Q: The target is a SiaC family regulatory phosphoprotein domain-containing protein from unclassified Bacteroides.

Target sequence: MEILQIPEKNHTPRILLDPGAGIFEFEGISLPEDLFAFYMPVLEWLDAYLAAIRKVENQFSFPAPKVSFKMTYYNSGSVRMLIFILQKLRMIADIQTDTVIDWYYEEEDLHILENGKDLAELTGVTFQFKVLKD

Starting minibinder: KTLREKLVEIAQEDADFAKKVLDSGNATDKQIEALTFINQLLVFLNEKMEEEKANSSDEEDLAFANRVLDLIEQFFSAYAQIMAAQ

Here is the predicted structure of the unmutated complex.
Amino acid sequence: MEILQIPEKNHTPRILLDPGAGIFEFEGISLPEDLFAFYMPVLEWLDAYLAAIRKVENQFSFPAPKVSFKMTYYNSGSVRMLIFILQKLRMIADIQTDTVIDWYYEEEDLHILENGKDLAELTGVTFQFKVLKD
Amino acid sequence: KTLREKLVEIAQEDADFAKKVLDSGNATDKQIEALTFINQLLVFLNEKMEEEKANSSDEEDLAFANRVLDLIEQFFSAYAQIMAAQ
């Protein structure tokens, strides 16, 4: 599978999906003008990844991903896409049981922490919650 | 905003979008794709809101779940009519 890289823009997050390194990163602000156009490639990539790991009995081709969410702001439309992404990550974690999913928040922004807890309850994902120190 | 507030906003926006497409009488392929993805989310949320109703006696929890379920029903009604016209 090819690496998916989406550079950070003023109103859209940086996204890295590197299956060979086992690194999935979501960082920044999510206010895309066309929500589906921005996120469709991400959702399609994750579906292809799921299909690939289901075919591989021992999963030797893909290390269990270390996933990080360093989101600082996102609108309600983007929450819709986060829910889809988290559902796919839960399915990945059910197959690749060493998957780690980090949810970062700033000490002064406990709303992001609480949103992460609520999203975990909603989707069944287990987060490791981490403080951003920058 | 809390996740509950965001979920109400999502359900409202999706119901409004489906109604707008239905009222136009002419759904584009891109709109059908969007509605199909939205339907998948709202089926999931519908299940979660029904669980909330079944598992809570708290009036605020029940009001929240019922509000979201009402909006989802509006979406499903419009979506069914749009898809029947395809």
């Amino acid at each position: 599978m090819e690496i998916l890289q989406i550079p950070e823009k003023n109103h859209t997050p940086r996204i890295l999906l590197d299956p060979g390194a086992g690194i999935f990163e979501f960082e920044g602000i999510s206010l895309p003008e066309d929500l589906f156009a921005f996120y469709m490639p991400v959702l399609e990539w994750l579906d292809a990844y799921l299909a690939a790991i289901r075919k591989v009995e021992n999963q030797f081709s893909f290390p269990a991903p270390k996933v990080s969410f360093k989101m600082t702001y996102y609108n309600s439309g983007s929450v819709r896409m986060l829910i889809f992404i988290l559902q796919k990550l839960r399915m990945i974690a059910d197959i690749q049981t060493d998957t780690v999913i980090d949810w970062y928040y700033e000490e002064e922004d406990l709303h992001i922490l609480e949103n992460g807890k609520d999203l975990a309850e909603l989707t069944g994902v287990t987060f490791q919650f981490k403080v951003l120190k920058d | 905003k809390t996740l509950r507030e965001k979920l109400v906003e999502i359900a409202q926006e999706d119901a409004d979008f489906a109604k707008k497409v239905l009222d136009s009488g002419n759904a584009t392929d891109k709109q059908i794709e969007a509605l199909t993805f939205i339907n998948q989310l709202l089926v999931f949320l519908n299940e979660k809101m029904e669980e909330e109703k079944a598992n809570s006696s708290d009036e605020e929890d029940l009001a929240f779940a019922n509000r979201v379920l009402d909006l989802i029903e509006q979406f499903f009604s419009a979506y069914a009519q749009i898809m029947a016209a395809q």

A: Every structure and outcome here comes from computational prediction, with nothing measured in an assay.

Q: Is F37M+L45M predicted to strengthen or weaken binding?

A: Neither; predicted binding stays about the same, so the parent sequence is unchanged. In the binder's second helix, Met37 keeps the contacts with target Phe36 and Met40 and adds Phe84, which binder Gln40 stops touching. Met45 loses leucine's hold on target Leu122. Gains and losses may offset each other.

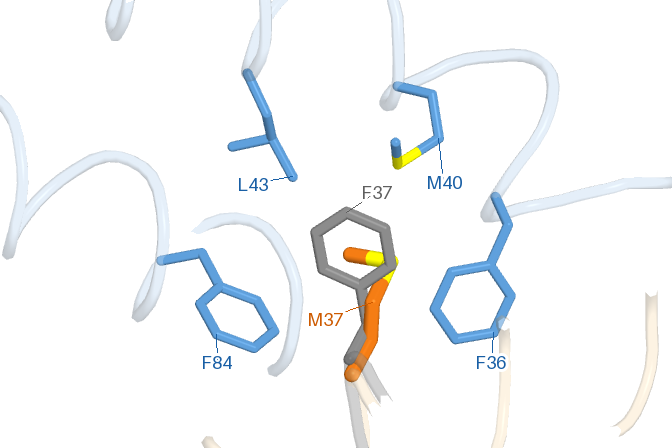
F37M beside target Phe36, Met40, Leu43 and Phe84, with the old side chain gray, the new one orange and target residues blue. These views use one predicted model apiece and draw its polar contacts as dashes; the discussion ignores those that don't recur across predictions.

Q: Does F37L alone make a better binder than the parent sequence?

A: Yes, it is predicted to bind better, and F37L is carried forward. Leu37 still meets target Phe36 but trades Met40 for Phe84, which binder Gln40 again releases. A branched aliphatic side chain may fit these two aromatic rings better than another ring does.

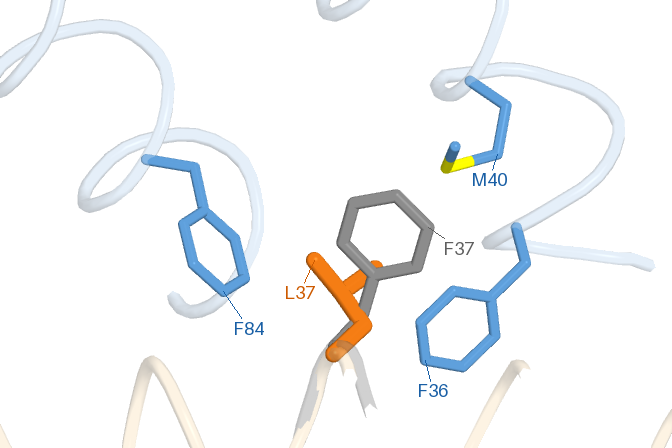
F37L with target Phe36, Met40 and Phe84.

Q: Is F44G affinity-enhancing, affinity-reducing or affinity-neutral?

A: Strongly affinity-reducing, by prediction. Phe44, in the binder's second helix, lies against target Ile83, Gln87 and Leu122; with glycine, the binder cannot be placed reliably. Glycine removes a large hydrophobic surface and may also loosen the helix.

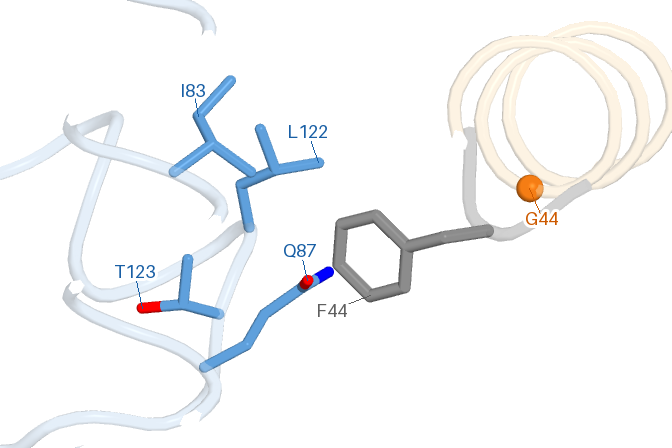
F44G with target Ile83, Gln87, Leu122 and Thr123.

Q: Would you expect L7V to destabilise the complex?

A: Yes, the predicted destabilisation is large. Leu7, in the binder's first helix, only grazes target Ile83 and Leu122, and valine makes no lasting contact. That hardly explains so large an effect; shorter, beta-branched valine may disturb the binder's own helix or core.

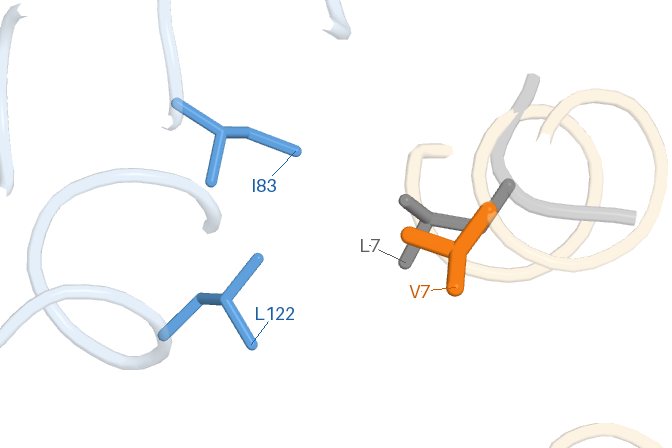
L7V with target Ile83 and Leu122.

Q: Does A34Q strengthen or weaken binding?

A: It is predicted to strengthen it, and joins the parent sequence. In the current parent, second-helix Ala34 has no consistent target contact, whereas glutamine reaches target Phe36, plausibly covering more of the ring. Binder Glu9 also gains packing against target Ser76.

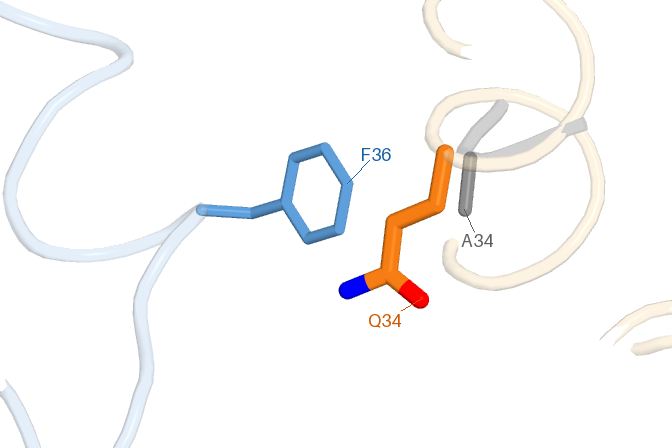
A34Q with target Phe36.

Q: Is the K48F design a better binder than this parent sequence?

A: No, it is predicted to be poorer. Both Lys48 and its replacement in the second helix touch target Leu122. However, binder Glu52 now sits near the like-charged target Glu121, and binder Glu9 loses its packing on target Ser76. Lysine's positive charge may help in this acidic neighbourhood.

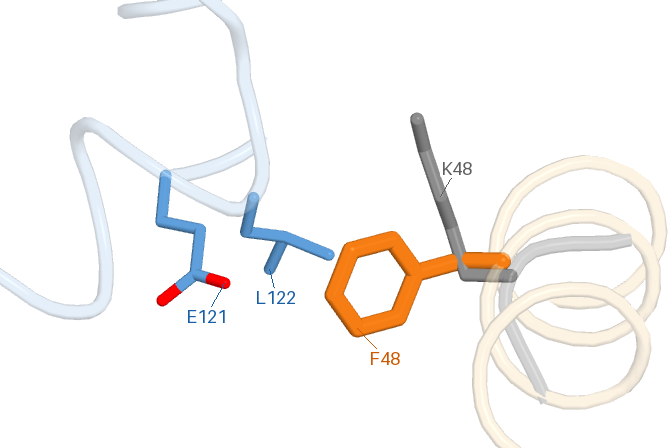
K48F with target Glu121 and Leu122.

Q: How would you categorise L37A?

A: As sharply reducing predicted affinity. Binder Ala37 keeps target Phe36 but loses Phe84, and the packing of binder Glu9 on target Ser76 disappears. Alanine seems too short to bridge the two rings.

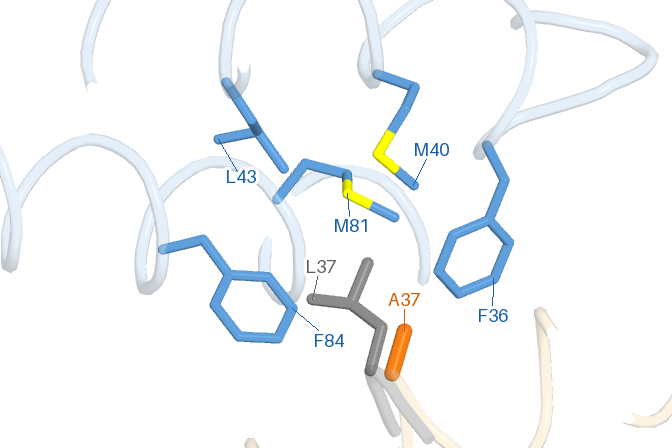
L37A with target Phe36, Met40, Leu43, Met81 and Phe84.

Q: Would D14E+Q34Y destabilise the complex?

A: Yes, it is expected to. First-helix Glu14 preserves the salt bridge to target Arg80, and binder Tyr34 still meets target Phe36, but binder Lys6 loses its hydrogen bond to the backbone of target Tyr74. The larger side chains may shift the binder, though neither substitution can be blamed individually.

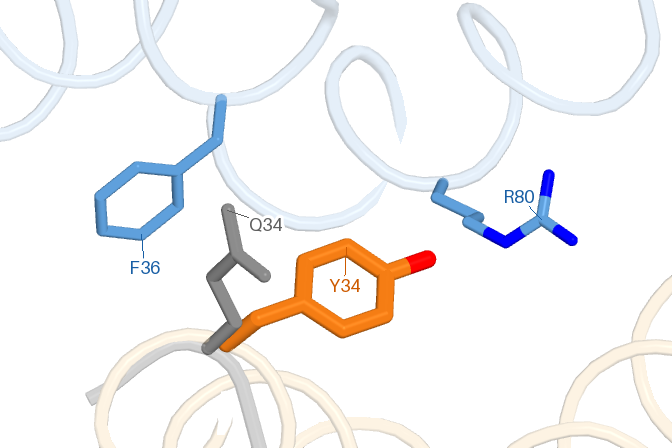
Q34Y with target Phe36 and Arg80.

Q: Is I10R predicted to strengthen or weaken binding?

A: To weaken it greatly. Ile10, in the binder's first helix, nestles against target Ser76, Val79 and Arg80, and the arginine design yields no dependable binding arrangement. A long, positive side chain probably crowds this spot and repels target Arg80.

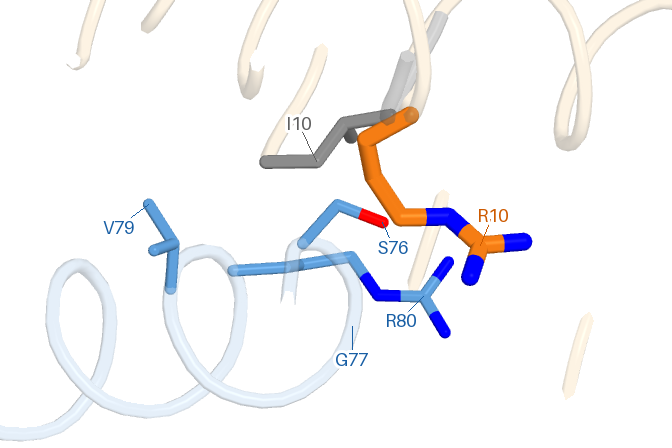
I10R with target Ser76, Gly77, Val79 and Arg80.

Q: Does the L3I design bind better than the parent sequence?

A: No, they are predicted to be on par, so Leu3 stays. Near the start of the first helix, isoleucine retains the contacts with target Asp118 and Leu119 and adds Asn115. Either hydrophobic shape appears adequate.

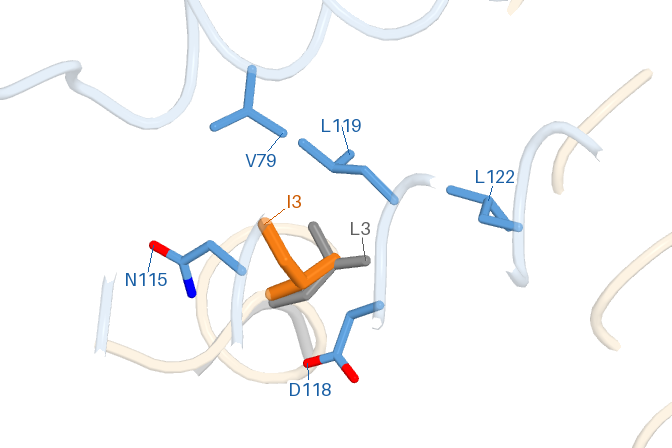
L3I with target Val79, Asn115, Asp118, Leu119 and Leu122.

Q: Which category fits K48R?

A: Affinity-neutral in the prediction, and it is not kept. Arginine touches target Leu122 as lysine does, although binder Glu9 stops packing against target Ser76. This supports the idea that a long, positive side chain suits the position.

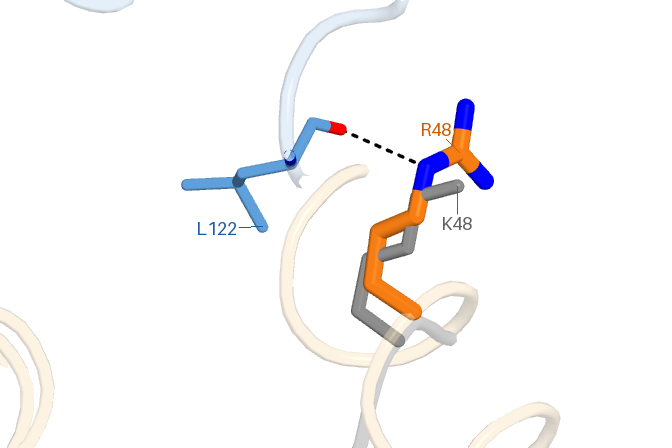
K48R with target Leu122.

Q: Would you expect D14I to destabilise the complex?

A: Yes, severely, according to the prediction. Binder Asp14 forms a salt bridge with target Arg80, and with isoleucine the binder's placement becomes uncertain. A hydrocarbon side chain cannot pair with that charge, which probably accounts for the loss.

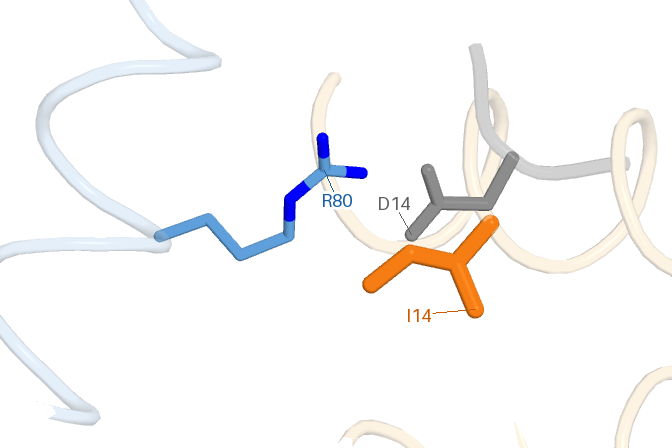
D14I with target Arg80.

Q: Does K30N strengthen or weaken binding?

A: Neither; predicted binding is about the same, and Lys30 stays. Asparagine gives up the second helix's salt bridge to target Asp34, and binder Glu9 loses its packing on target Ser76. This bridge apparently contributes little, perhaps because water competes for it.

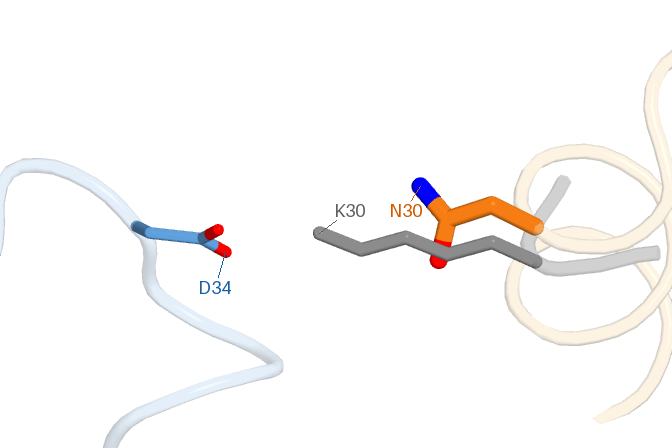
K30N with target Asp34.

Q: Is the K48V design a better binder than the parent sequence?

A: No, it is modelled as a poorer one. Valine still touches target Leu122, so the contacts do not explain the drop. Like phenylalanine, though, it removes the positive charge that arginine preserves.

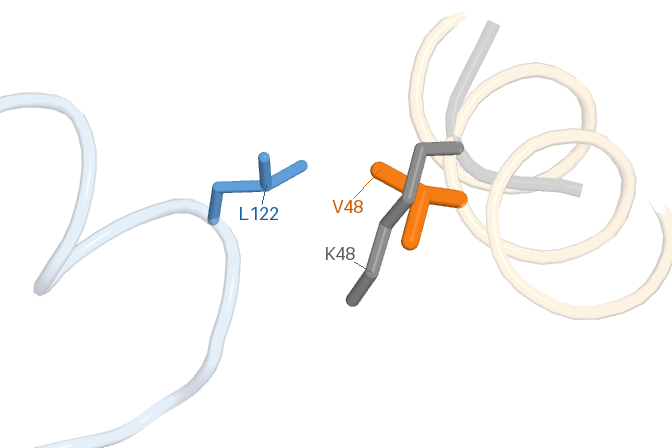
K48V with target Leu122.

Q: How would you categorise K6H+S77D?

A: As strongly enhancing predicted affinity, and both substitutions enter the parent sequence. First-helix His6 keeps lysine's packing against target Ser76 and Val79, but hydrogen-bonds to Ser76 in place of the Tyr74 backbone. Binder Glu9 loses its packing on that serine. Position 77, in the binder's third helix, has no persistent target contact before or after. Histidine is the more obvious cause, but neither substitution appears alone, so the credit stays shared.

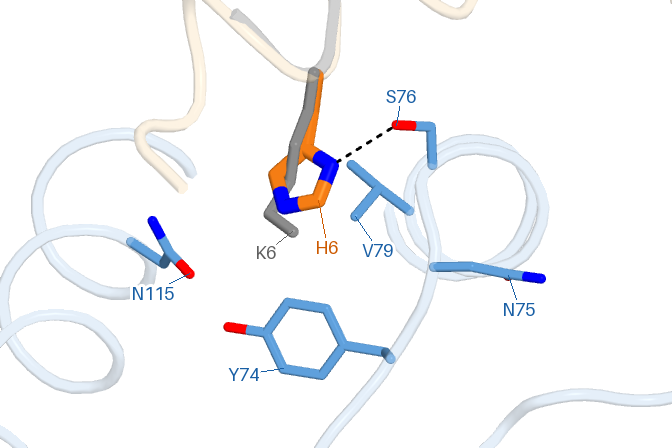
K6H with target Tyr74, Asn75, Ser76, Val79 and Asn115.

Q: Would E9D destabilise the complex?

A: No, predicted stability stays about the same, and Glu9 is retained. First-helix Asp9 keeps the hydrogen bond to target Ser76 and adds packing against it, suggesting that either acidic side chain serves.

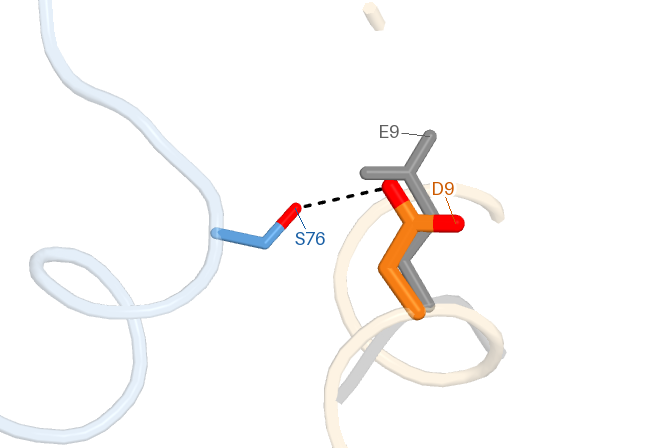
E9D with target Ser76.

Q: Which design is best overall?

A: The one carrying K6H+A34Q+F37L+S77D. It is predicted to bind far better than the starting design, with a confidently modelled interface.

Its sequence is: KTLREHLVEIAQEDADFAKKVLDSGNATDKQIEQLTLINQLLVFLNEKMEEEKANSSDEEDLAFANRVLDLIEQFFDAYAQIMAAQ

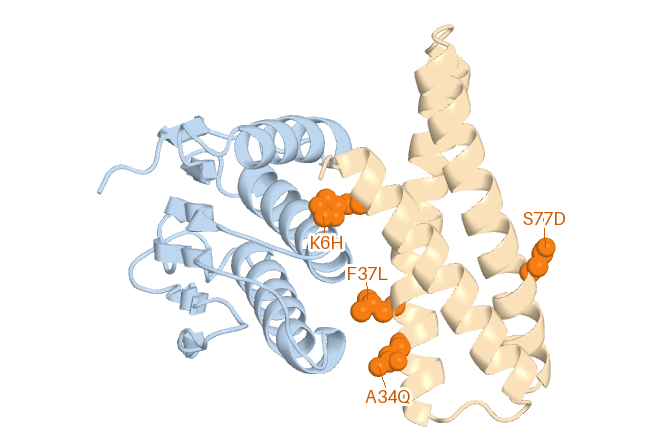
The whole final complex, with the target pale blue, the binder pale orange and side chains that differ from the start as orange spheres.

Q: What does this target want from a binder?

A: The predictions favor hydrophobic contacts from two binder helices: Ile10 against target Val79 and Arg80, Leu37 bridging target Phe36 and Phe84, and Phe44 over target Ile83 and Leu122. Around these, they favor binder Asp14 paired with target Arg80, Gln34 reaching target Phe36, and lysine or arginine at binder position 48. Binder His6, hydrogen-bonded to target Ser76, is favored in combination with binder Asp77.

Binder positions 3, 9 and 30 tolerate the substitutions tried. The predictions argue against shrinking binder Leu7, Leu37 or Phe44, placing arginine at position 10, combining D14E with Q34Y, or swapping the charge at position 14 or 48 for a hydrophobic side chain.